# Side-chain preferences of a minibinder for a bacterial DUF488 protein

The target is a bacterial DUF488 domain-containing protein, possibly represented here by a single domain.

Target sequence: MTLRVVTIGVYGFDEESFLRTLREADVELLLDVRQRRGVRGPEYAWANSRRLQAALAEAGIAYEHHPELSPTTELRRLQYAEDDRQGVGKRNRRVLAGEYARRYTAEILGSADLAPIRSALPRGAALFCVERDPEACHRSLIAERLHVQVEHLRP

Starting minibinder: MSEKNLKLVEKLYEKIKEMAKKAGVSENDLEVVFEDFVELVELLGSKNVEKALEELEEILKKYFKKIKGSDFDHQPLLDELEERMKGQ

Predicted starting complex, target first:
């Protein structure tokens, strides 16, 4: 049996399609790697921490918040500066800044213990953050570090 | 967070609601600010929640003066608050 990790974001989903996509991928555990768990916009209120946890519990999906895997405020500001140079916002970001990816990998993943996450993979675990594209999100860097098969769920 | 501190949070939220509405900030987006504020305060282990709320109010009023409705983004607001709280 080949281990896999799933990834999923917020943008492009609504609550129904998000939960259906998780169910169809056999996800039983959502690993929330967001630093801050609020998402602005009424259309994404379902992804705010308390509402998301209630919806997951109703669907029988376990939830864990892993802020130790979230980017620091300093790293997020590096990405914001690159977004500004590119003339894009977070919702339209297609790739991470190279310096962000390098520093996140060295500083956050370099000190991280991923063994608990690897141990959860056989039950069906998904790395969760906000960005539409996994290439624009630290979830893809975590997934690469796990050295397993990666399934990116897209809206 | 204690009952006393939660009541202080609710008091500021109610105080600020009309100003947020006039600035075009949705109730959801204001709720996100306060939910993330509580998490930030707990993460930093802040002992003086009343002071943190005074900082939040000052920052909120500043941002409401500068926004054009749908331009509101809670992330830079909370980044500024975090910076102020760490510098105390």
């Amino acid at each position: 049996m080949t281990l896999r990790v799933v990834t999923i974001g917020v943008y492009g989903f609504d609550e129904e399609s998000f939960l259906r996509t998780l169910r169809e991928a056999d996800v039983e555990l959502l690993l929330d790697v967001r630093q801050r768990r609020g998402v602005r916009g009424p259309e994404y209120a379902w992804a705010n921490s308390r509402r998301l946890q209630a919806a997951l519990a109703e669907a029988g999906i376990a939830y864990e918040h892993h802020p130790e895997l979230s980017p620091t405020t300093e790293l997020r500001r590096l990405q914001y500066a690159e977004d500004d140079r590119q003339g894009v916002g977070k919702r339209n970001r297609r790739v991470l800044a190279g310096e962000y990816a390098r520093r996140y990998t060295a500083e956050i993943l370099g000190s991280a213990d991923l063994a608990p996450i690897r141990s959860a993979l056989p039950r069906g675990a998904a790395l969760f953050c906000v960005e539409r594209d996994p290439e624009a999100c630290h979830r893809s860097l975590i997934a690469e570090r796990l050295h397993v098969q990666v399934e990116h769920l897209r809206p | 967070m204690s009952e006393k501190n939660l009541k202080l949070v609710e008091k500021l939220y109610e105080k600020i609601k009309e100003m947020a509405k006039k600035a075009g900030v949705s109730e959801n987006d204001l709720e996100v600010v306060f939910e993330d504020f509580v998490e930030l305060v707990e993460l930093l282990g802040s002992k003086n929640v009343e002071k943190a709320l005074e900082e939040l109010e000052e920052i909120l009023k500043k941002y409401f003066k500068k926004i054009k409705g749908s331009d509101f983004d809670h992330q830079p607001l909370l980044d500024e608050l975090e910076e102020r709280m760490k510098g105390q």

Every structure and binding outcome below comes from prediction, and none has been measured.

## Helix 2 and the acidic face of helix 4

The first trial makes N28E in the binder's helix 2. N28 hydrogen-bonds to the target's G41 backbone and N48 side chain, and rests against its P42. Given this mutation, the variant is expected to fall short of its parent, the best design so far, which is therefore kept. E28 finds no lasting partner, probably because a longer, charged side chain cannot reproduce the amide's hydrogen bonds.

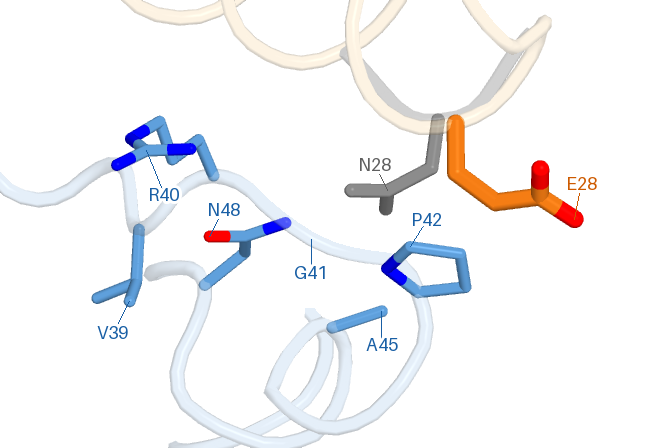
N28E near target residues V39 to P42, A45 and N48, with the old side chain gray, the new one orange and the target's residues blue. The close-ups each come from a single predicted structure, whose polar contacts are dashed; the discussion ignores those that don't recur across predictions.

Trial 2 combines E39W with D79Q. The binder's E39 forms a salt bridge with target R37, while D79, in helix 4, bridges to target R36 and R76 and lies against T73. Here the pair lowers predicted binding sharply, and no reliable complex emerges. Both mutations remove a charge facing arginine, but their shares of the loss cannot be separated.

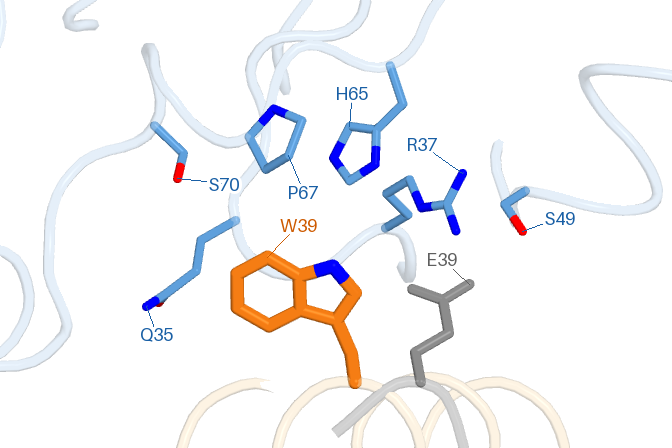
E39W with target Q35, R37, S49, H65, P67 and S70.

Trial 3, E35D, shortens a binder side chain that pairs with target R50. Set against the parent, the variant is predicted to bind about equally well, and it is not adopted. D35 keeps the salt bridge, suggesting that this pairing tolerates either length of acid.

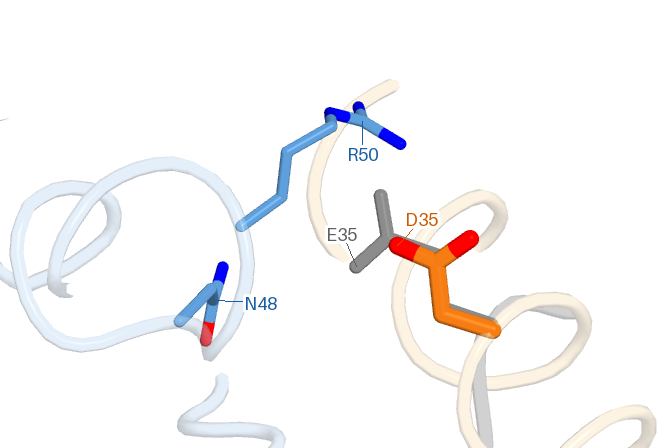
E35D beside target N48 and R50.

Trial 4 makes D79Y, replacing the binder's partner for target R36 and R76. Predicted binding by this variant trails the parent's by a wide margin. The complex cannot be modelled with confidence, probably because a bulky, neutral ring is a poor substitute for a carboxylate between arginines.

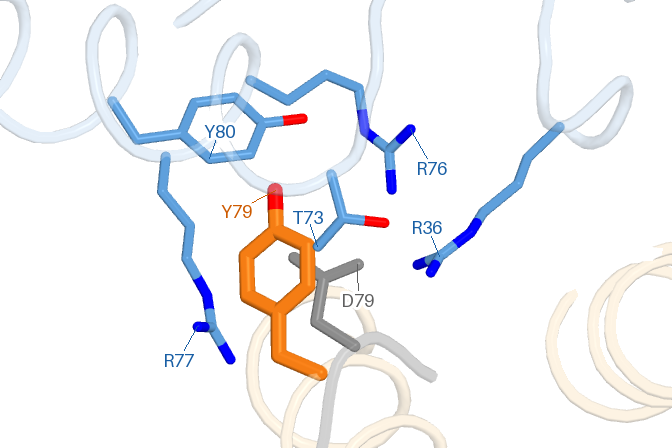
D79Y among target R36, T73, R76, R77 and Y80.

Trial 5 introduces L78D where the binder's leucine leans on target R36. If this mutation is made, the parent is expected to remain the better binder. The variant has no dependable pose. An acid near arginine might seem attractive, but leucine plausibly supplies nonpolar cover for the arginine's stem that aspartate cannot.

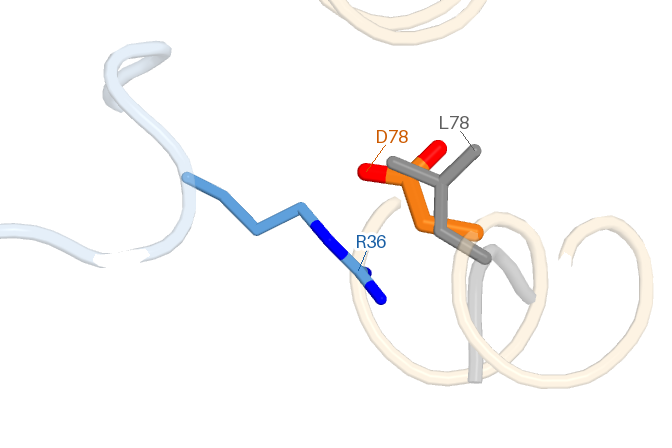
L78D next to target R36.

Trial 6 joins F72H to D79N. The binder's loop residue F72 hydrogen-bonds through its backbone to target R40, and D79 pairs with target R36 and R76. The predicted consequence is much weaker binding, with the binder's placement left uncertain. Asparagine keeps roughly the shape of aspartate without its charge, which again suggests a need for the acid, although F72H may contribute.

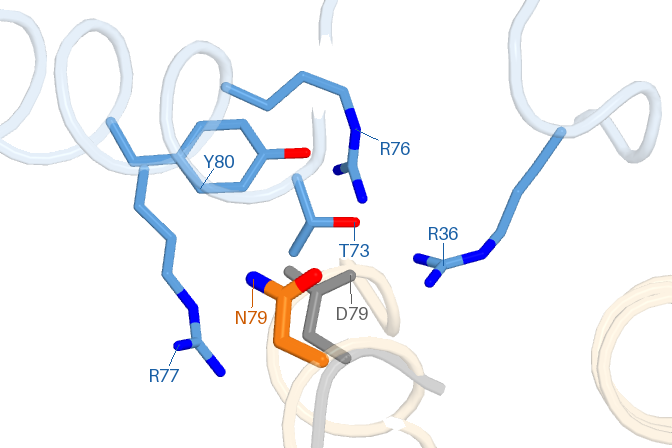
D79N laid onto the parent's pose, with target R36, T73, R76, R77 and Y80.

Trial 7 makes E35Q and L78Y, altering the binder's salt bridge to target R50 and its packing against target R36. Given both mutations, the variant is expected to fall far short of the parent. No trustworthy pose is available to show whether the lost charge, the larger ring or both are responsible.

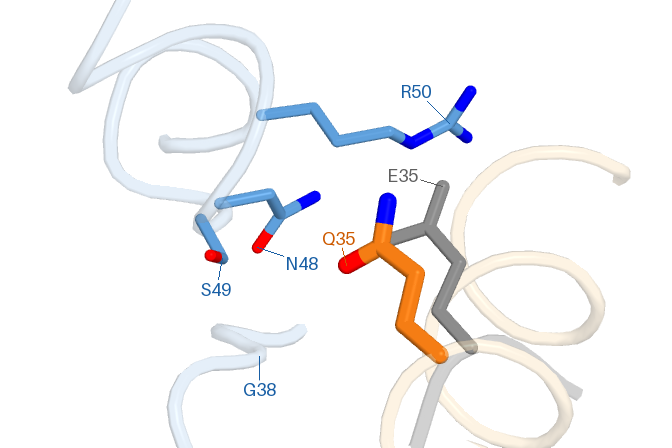
E35Q with target G38, N48, S49 and R50.

In trial 8, E82S replaces a binder glutamate that bridges to target R36 and hydrogen-bonds to target T73. Here the mutation greatly lowers predicted binding, and the binder has no well-defined position. Serine probably lacks both the reach and the charge to serve these partners. The starting design remains the parent.

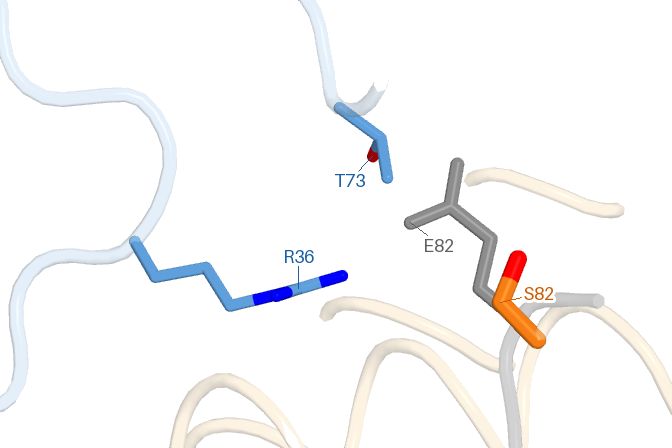
E82S beside target R36 and T73.

## Contacts around target R36 and R37

Trial 9 pairs N28E with E39D. In the parent, N28 meets target G41, P42 and N48, and E39 bridges to target R37. Compared with that parent, the variant is predicted to bind better, and both mutations are carried forward.

E28 only grazes target R51. D39 keeps the salt bridge, and also packs against R37 and hydrogen-bonds to its backbone. The binder's E35 gains contacts with target N48 and S49, while its H74 and D79 lose those with target G38 and T73, respectively. Since N28E alone was unfavorable, the gain points to E39D, whose shorter side chain may seat helix 2 more closely.

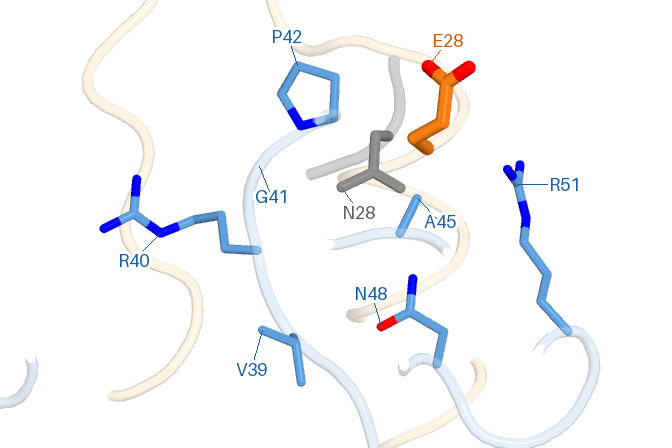
N28E with target V39 to P42, A45, N48 and R51.

Trial 10 makes E18D in the binder's helix 1, at a position without persistent target contact. Predicted binding by this variant resembles that of the parent, which is retained. D18 is likewise unengaged, as might be expected away from the interface. The binder's V32 and H74 now touch target R40, with no evident benefit.

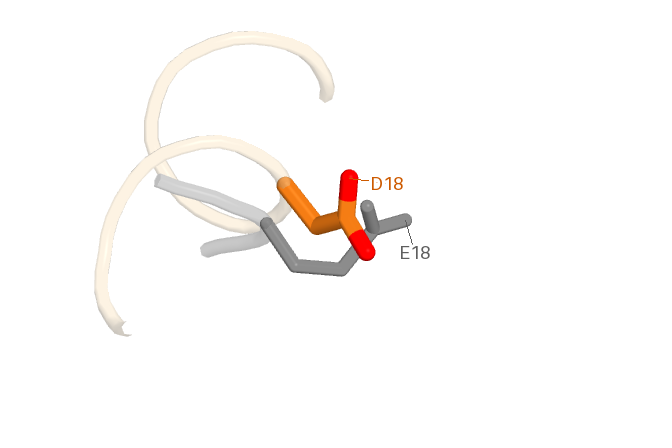
E18D, with no target residue close enough to be drawn.

Trial 11 combines L78F and E82R. Both original binder residues contact target R36, and E82 also meets target T73. If these mutations are made together, the parent is expected to be much the better binder. No credible pose results. Placing a positive charge beside R36 is a likely cause, though the phenylalanine may also fit poorly.

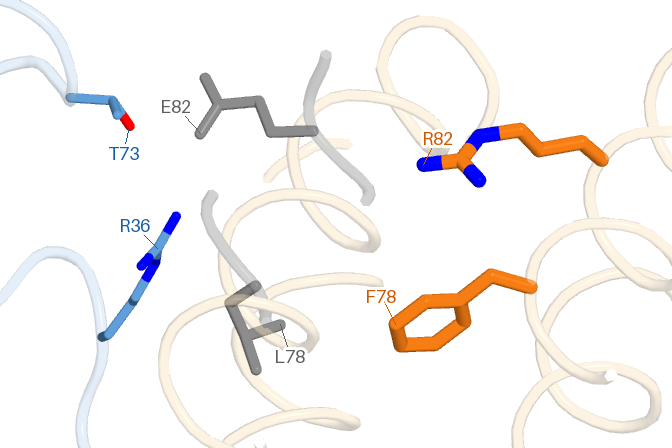
L78F and E82R laid onto the parent's pose, with target R36 and T73.

Trial 12 makes L6K and D39E. The binder's L6 has no regular target partner, whereas D39 engages both the side chain and backbone of target R37. The computed effect is weaker binding. K6 stays out of contact, E39 keeps only the salt bridge, and the binder's E35 loses target N48 and S49. This reverses the contact gains of trial 9 and supports the shorter acid, although L6K could affect the binder's own fold.

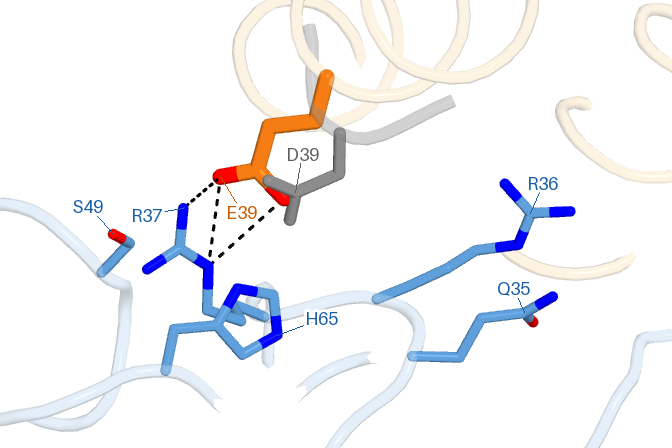
D39E with target Q35, R36, R37, S49 and H65.

Trial 13 introduces V32H and E82N. The binder's V32 sits against target G38, and E82 engages target R36 and T73. Given this pair, the variant is expected to bind far less well than the parent, and its pose is unresolved. Histidine may crowd the target's loop, but losing the acid at 82 could suffice, as it did in trial 8.

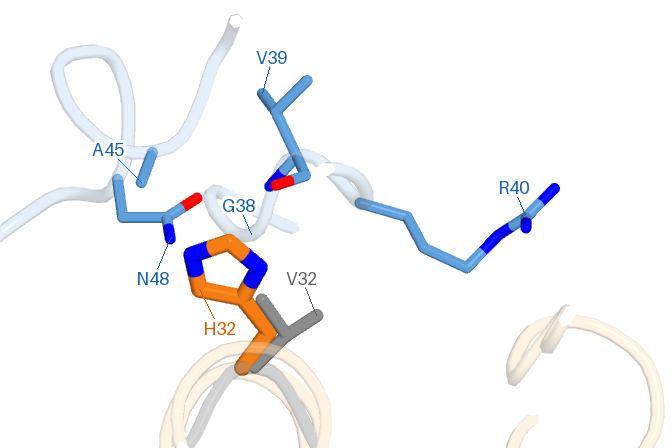
V32H laid onto the parent's pose, with target G38, V39, R40, A45 and N48.

Trial 14 couples D39E with D79W. The binder's D39 holds target R37, and in this parent D79 bridges to target R36, R76 and R77. Here the mutations reduce predicted binding severely. W79 lies against target T73, R76, R77 and Y80, but forms no salt bridges. E39 again keeps only its salt bridge, and the binder's E35 loses target N48 and S49. Although both mutations may cost something, broad aromatic packing seems not to replace charge pairing.

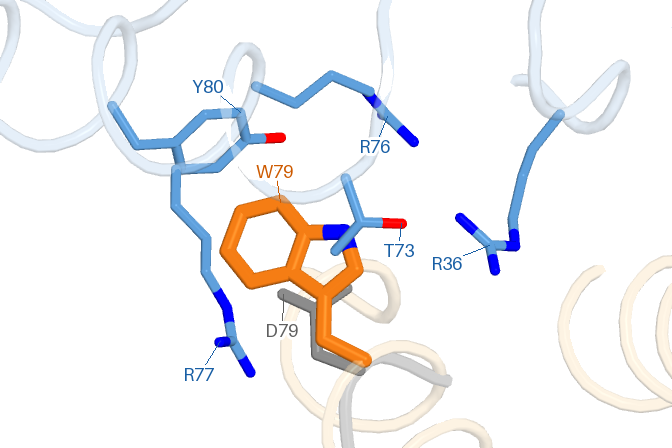
D79W among target R36, T73, R76, R77 and Y80.

Trial 15 makes F72Y and D79P, at the binder's backbone hydrogen bond to target R40 and its salt bridges to target R36, R76 and R77. Set against the parent, the variant is predicted to underperform. The binder shifts, leaving Y72 merely resting on R40 and P79 on R77. Its E31 and E35 find new contacts, but its D36 loses hydrogen bonds to the target's R37 and G38 backbone, and its L43 leaves target Q35. Proline removes the charge and may distort helix 4. The contacts do not establish why the loss is milder than in the other trials at position 79.

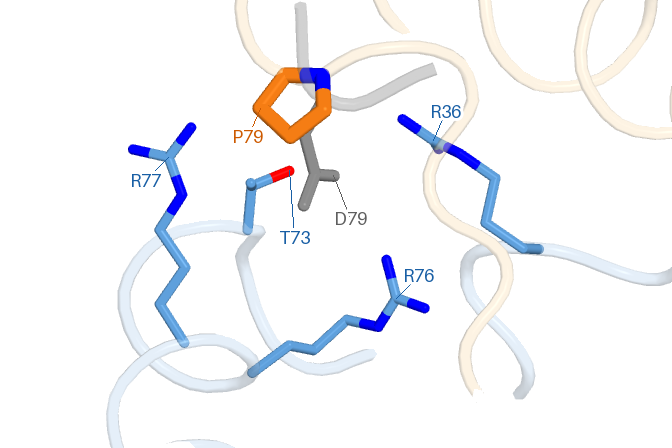
D79P with target R36, T73, R76 and R77.

## The target's loop backbone and the R36–R76 pair

Trial 16, D36N, neutralizes a binder residue that packs against target R36 and hydrogen-bonds to the backbone of target R37 and G38. Predicted binding by this variant surpasses that of the parent, and it becomes the new parent.

N36 keeps the R36 packing and the R37 bond, but not the G38 bond. The binder's H74 and Q75 gain packing on target R40 and R76, while its E35, D39 and L43 each give up some contact. These exchanges do not clearly explain the gain. D36 had no salt bridge, so a neutral amide may simply be cheaper to bury against backbone.

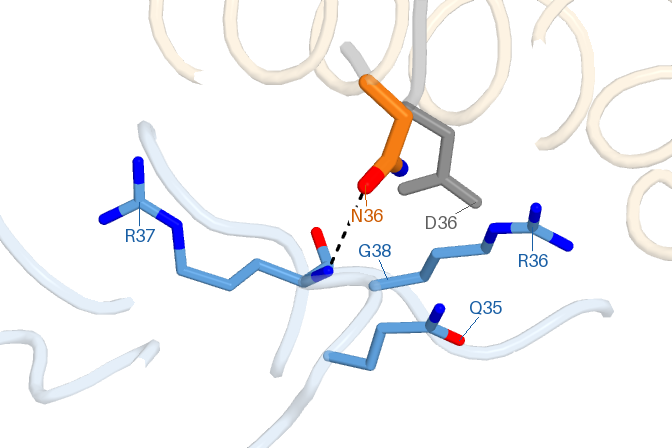
D36N beside target Q35, R36, R37 and G38.

Trial 17 combines E28Y with Q75E. In this parent, E28 rests on target P42 and A45, and Q75 hydrogen-bonds to target R36 and R76. If both mutations are made, the parent is expected to be outperformed, and the pair is kept.

Y28 packs against target G41, P42 and A45, and hydrogen-bonds to target N48 and the backbone of V39 and G41. E75 forms salt bridges with R36 and R76. The binder's V32 and N36 gain contacts with target V39 and G38, respectively, while its D29 loses the bond to target G41. Both the ring's fit and the added charge plausibly help, but neither is tested alone.

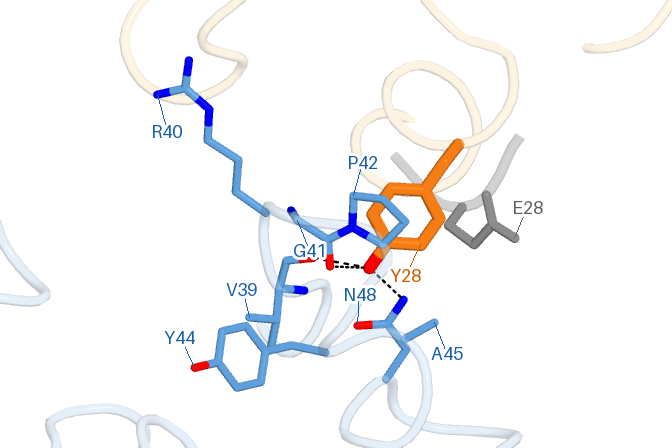
E28Y with target V39 to P42, Y44, A45 and N48.

## What the target asks of a binder

The best design overall comes from trial 17 and differs from the start by N28Y, D36N, E39D and Q75E. It is predicted to bind far better than the starting design, with a confidently modelled interface.

Final sequence: MSEKNLKLVEKLYEKIKEMAKKAGVSEYDLEVVFENFVDLVELLGSKNVEKALEELEEILKKYFKKIKGSDFDHEPLLDELEERMKGQ

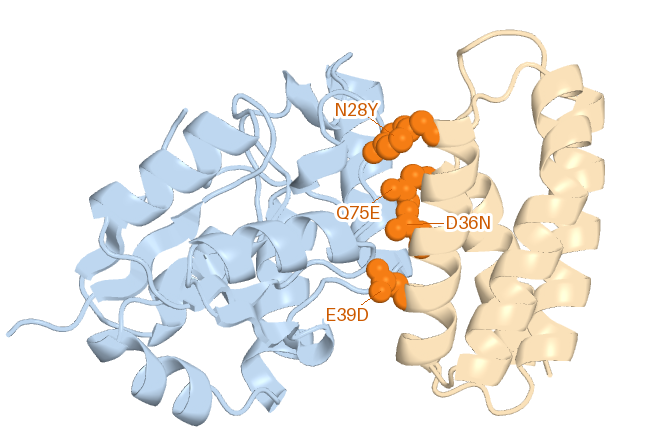
The final complex, with the target pale blue, the binder pale orange and side chains that differ from the start shown as orange spheres.

The predictions favor an acidic face on binder helix 4, where E75, D79 and E82 all pair with target R36 and the first two also reach R76. The evidence is clearest at 79 and 82, where every variant lacking the acid fares worse. Between them, leucine at 78 provides nonpolar packing.

On binder helix 2, they favor aspartate over glutamate at 39, facing target R37, and neutral asparagine at 36, against the target's loop backbone. Tyrosine at 28 appears to suit the surface around target G41 and P42, though it is only tested alongside Q75E. Position 35 accepts either acid in the starting design. Binder V32 and the loop at 72 and 73 add contacts with target G38 to R40, but their preferences are not isolated.

The predictions argue against trading the acids at 79 and 82 for neutral, bulky or positive side chains, and against adding acids indiscriminately, as at 28 and 78. On this arginine-rich target, negative charge seems most useful where it can form a salt bridge, while backbone and nonpolar surfaces are better met by neutral residues.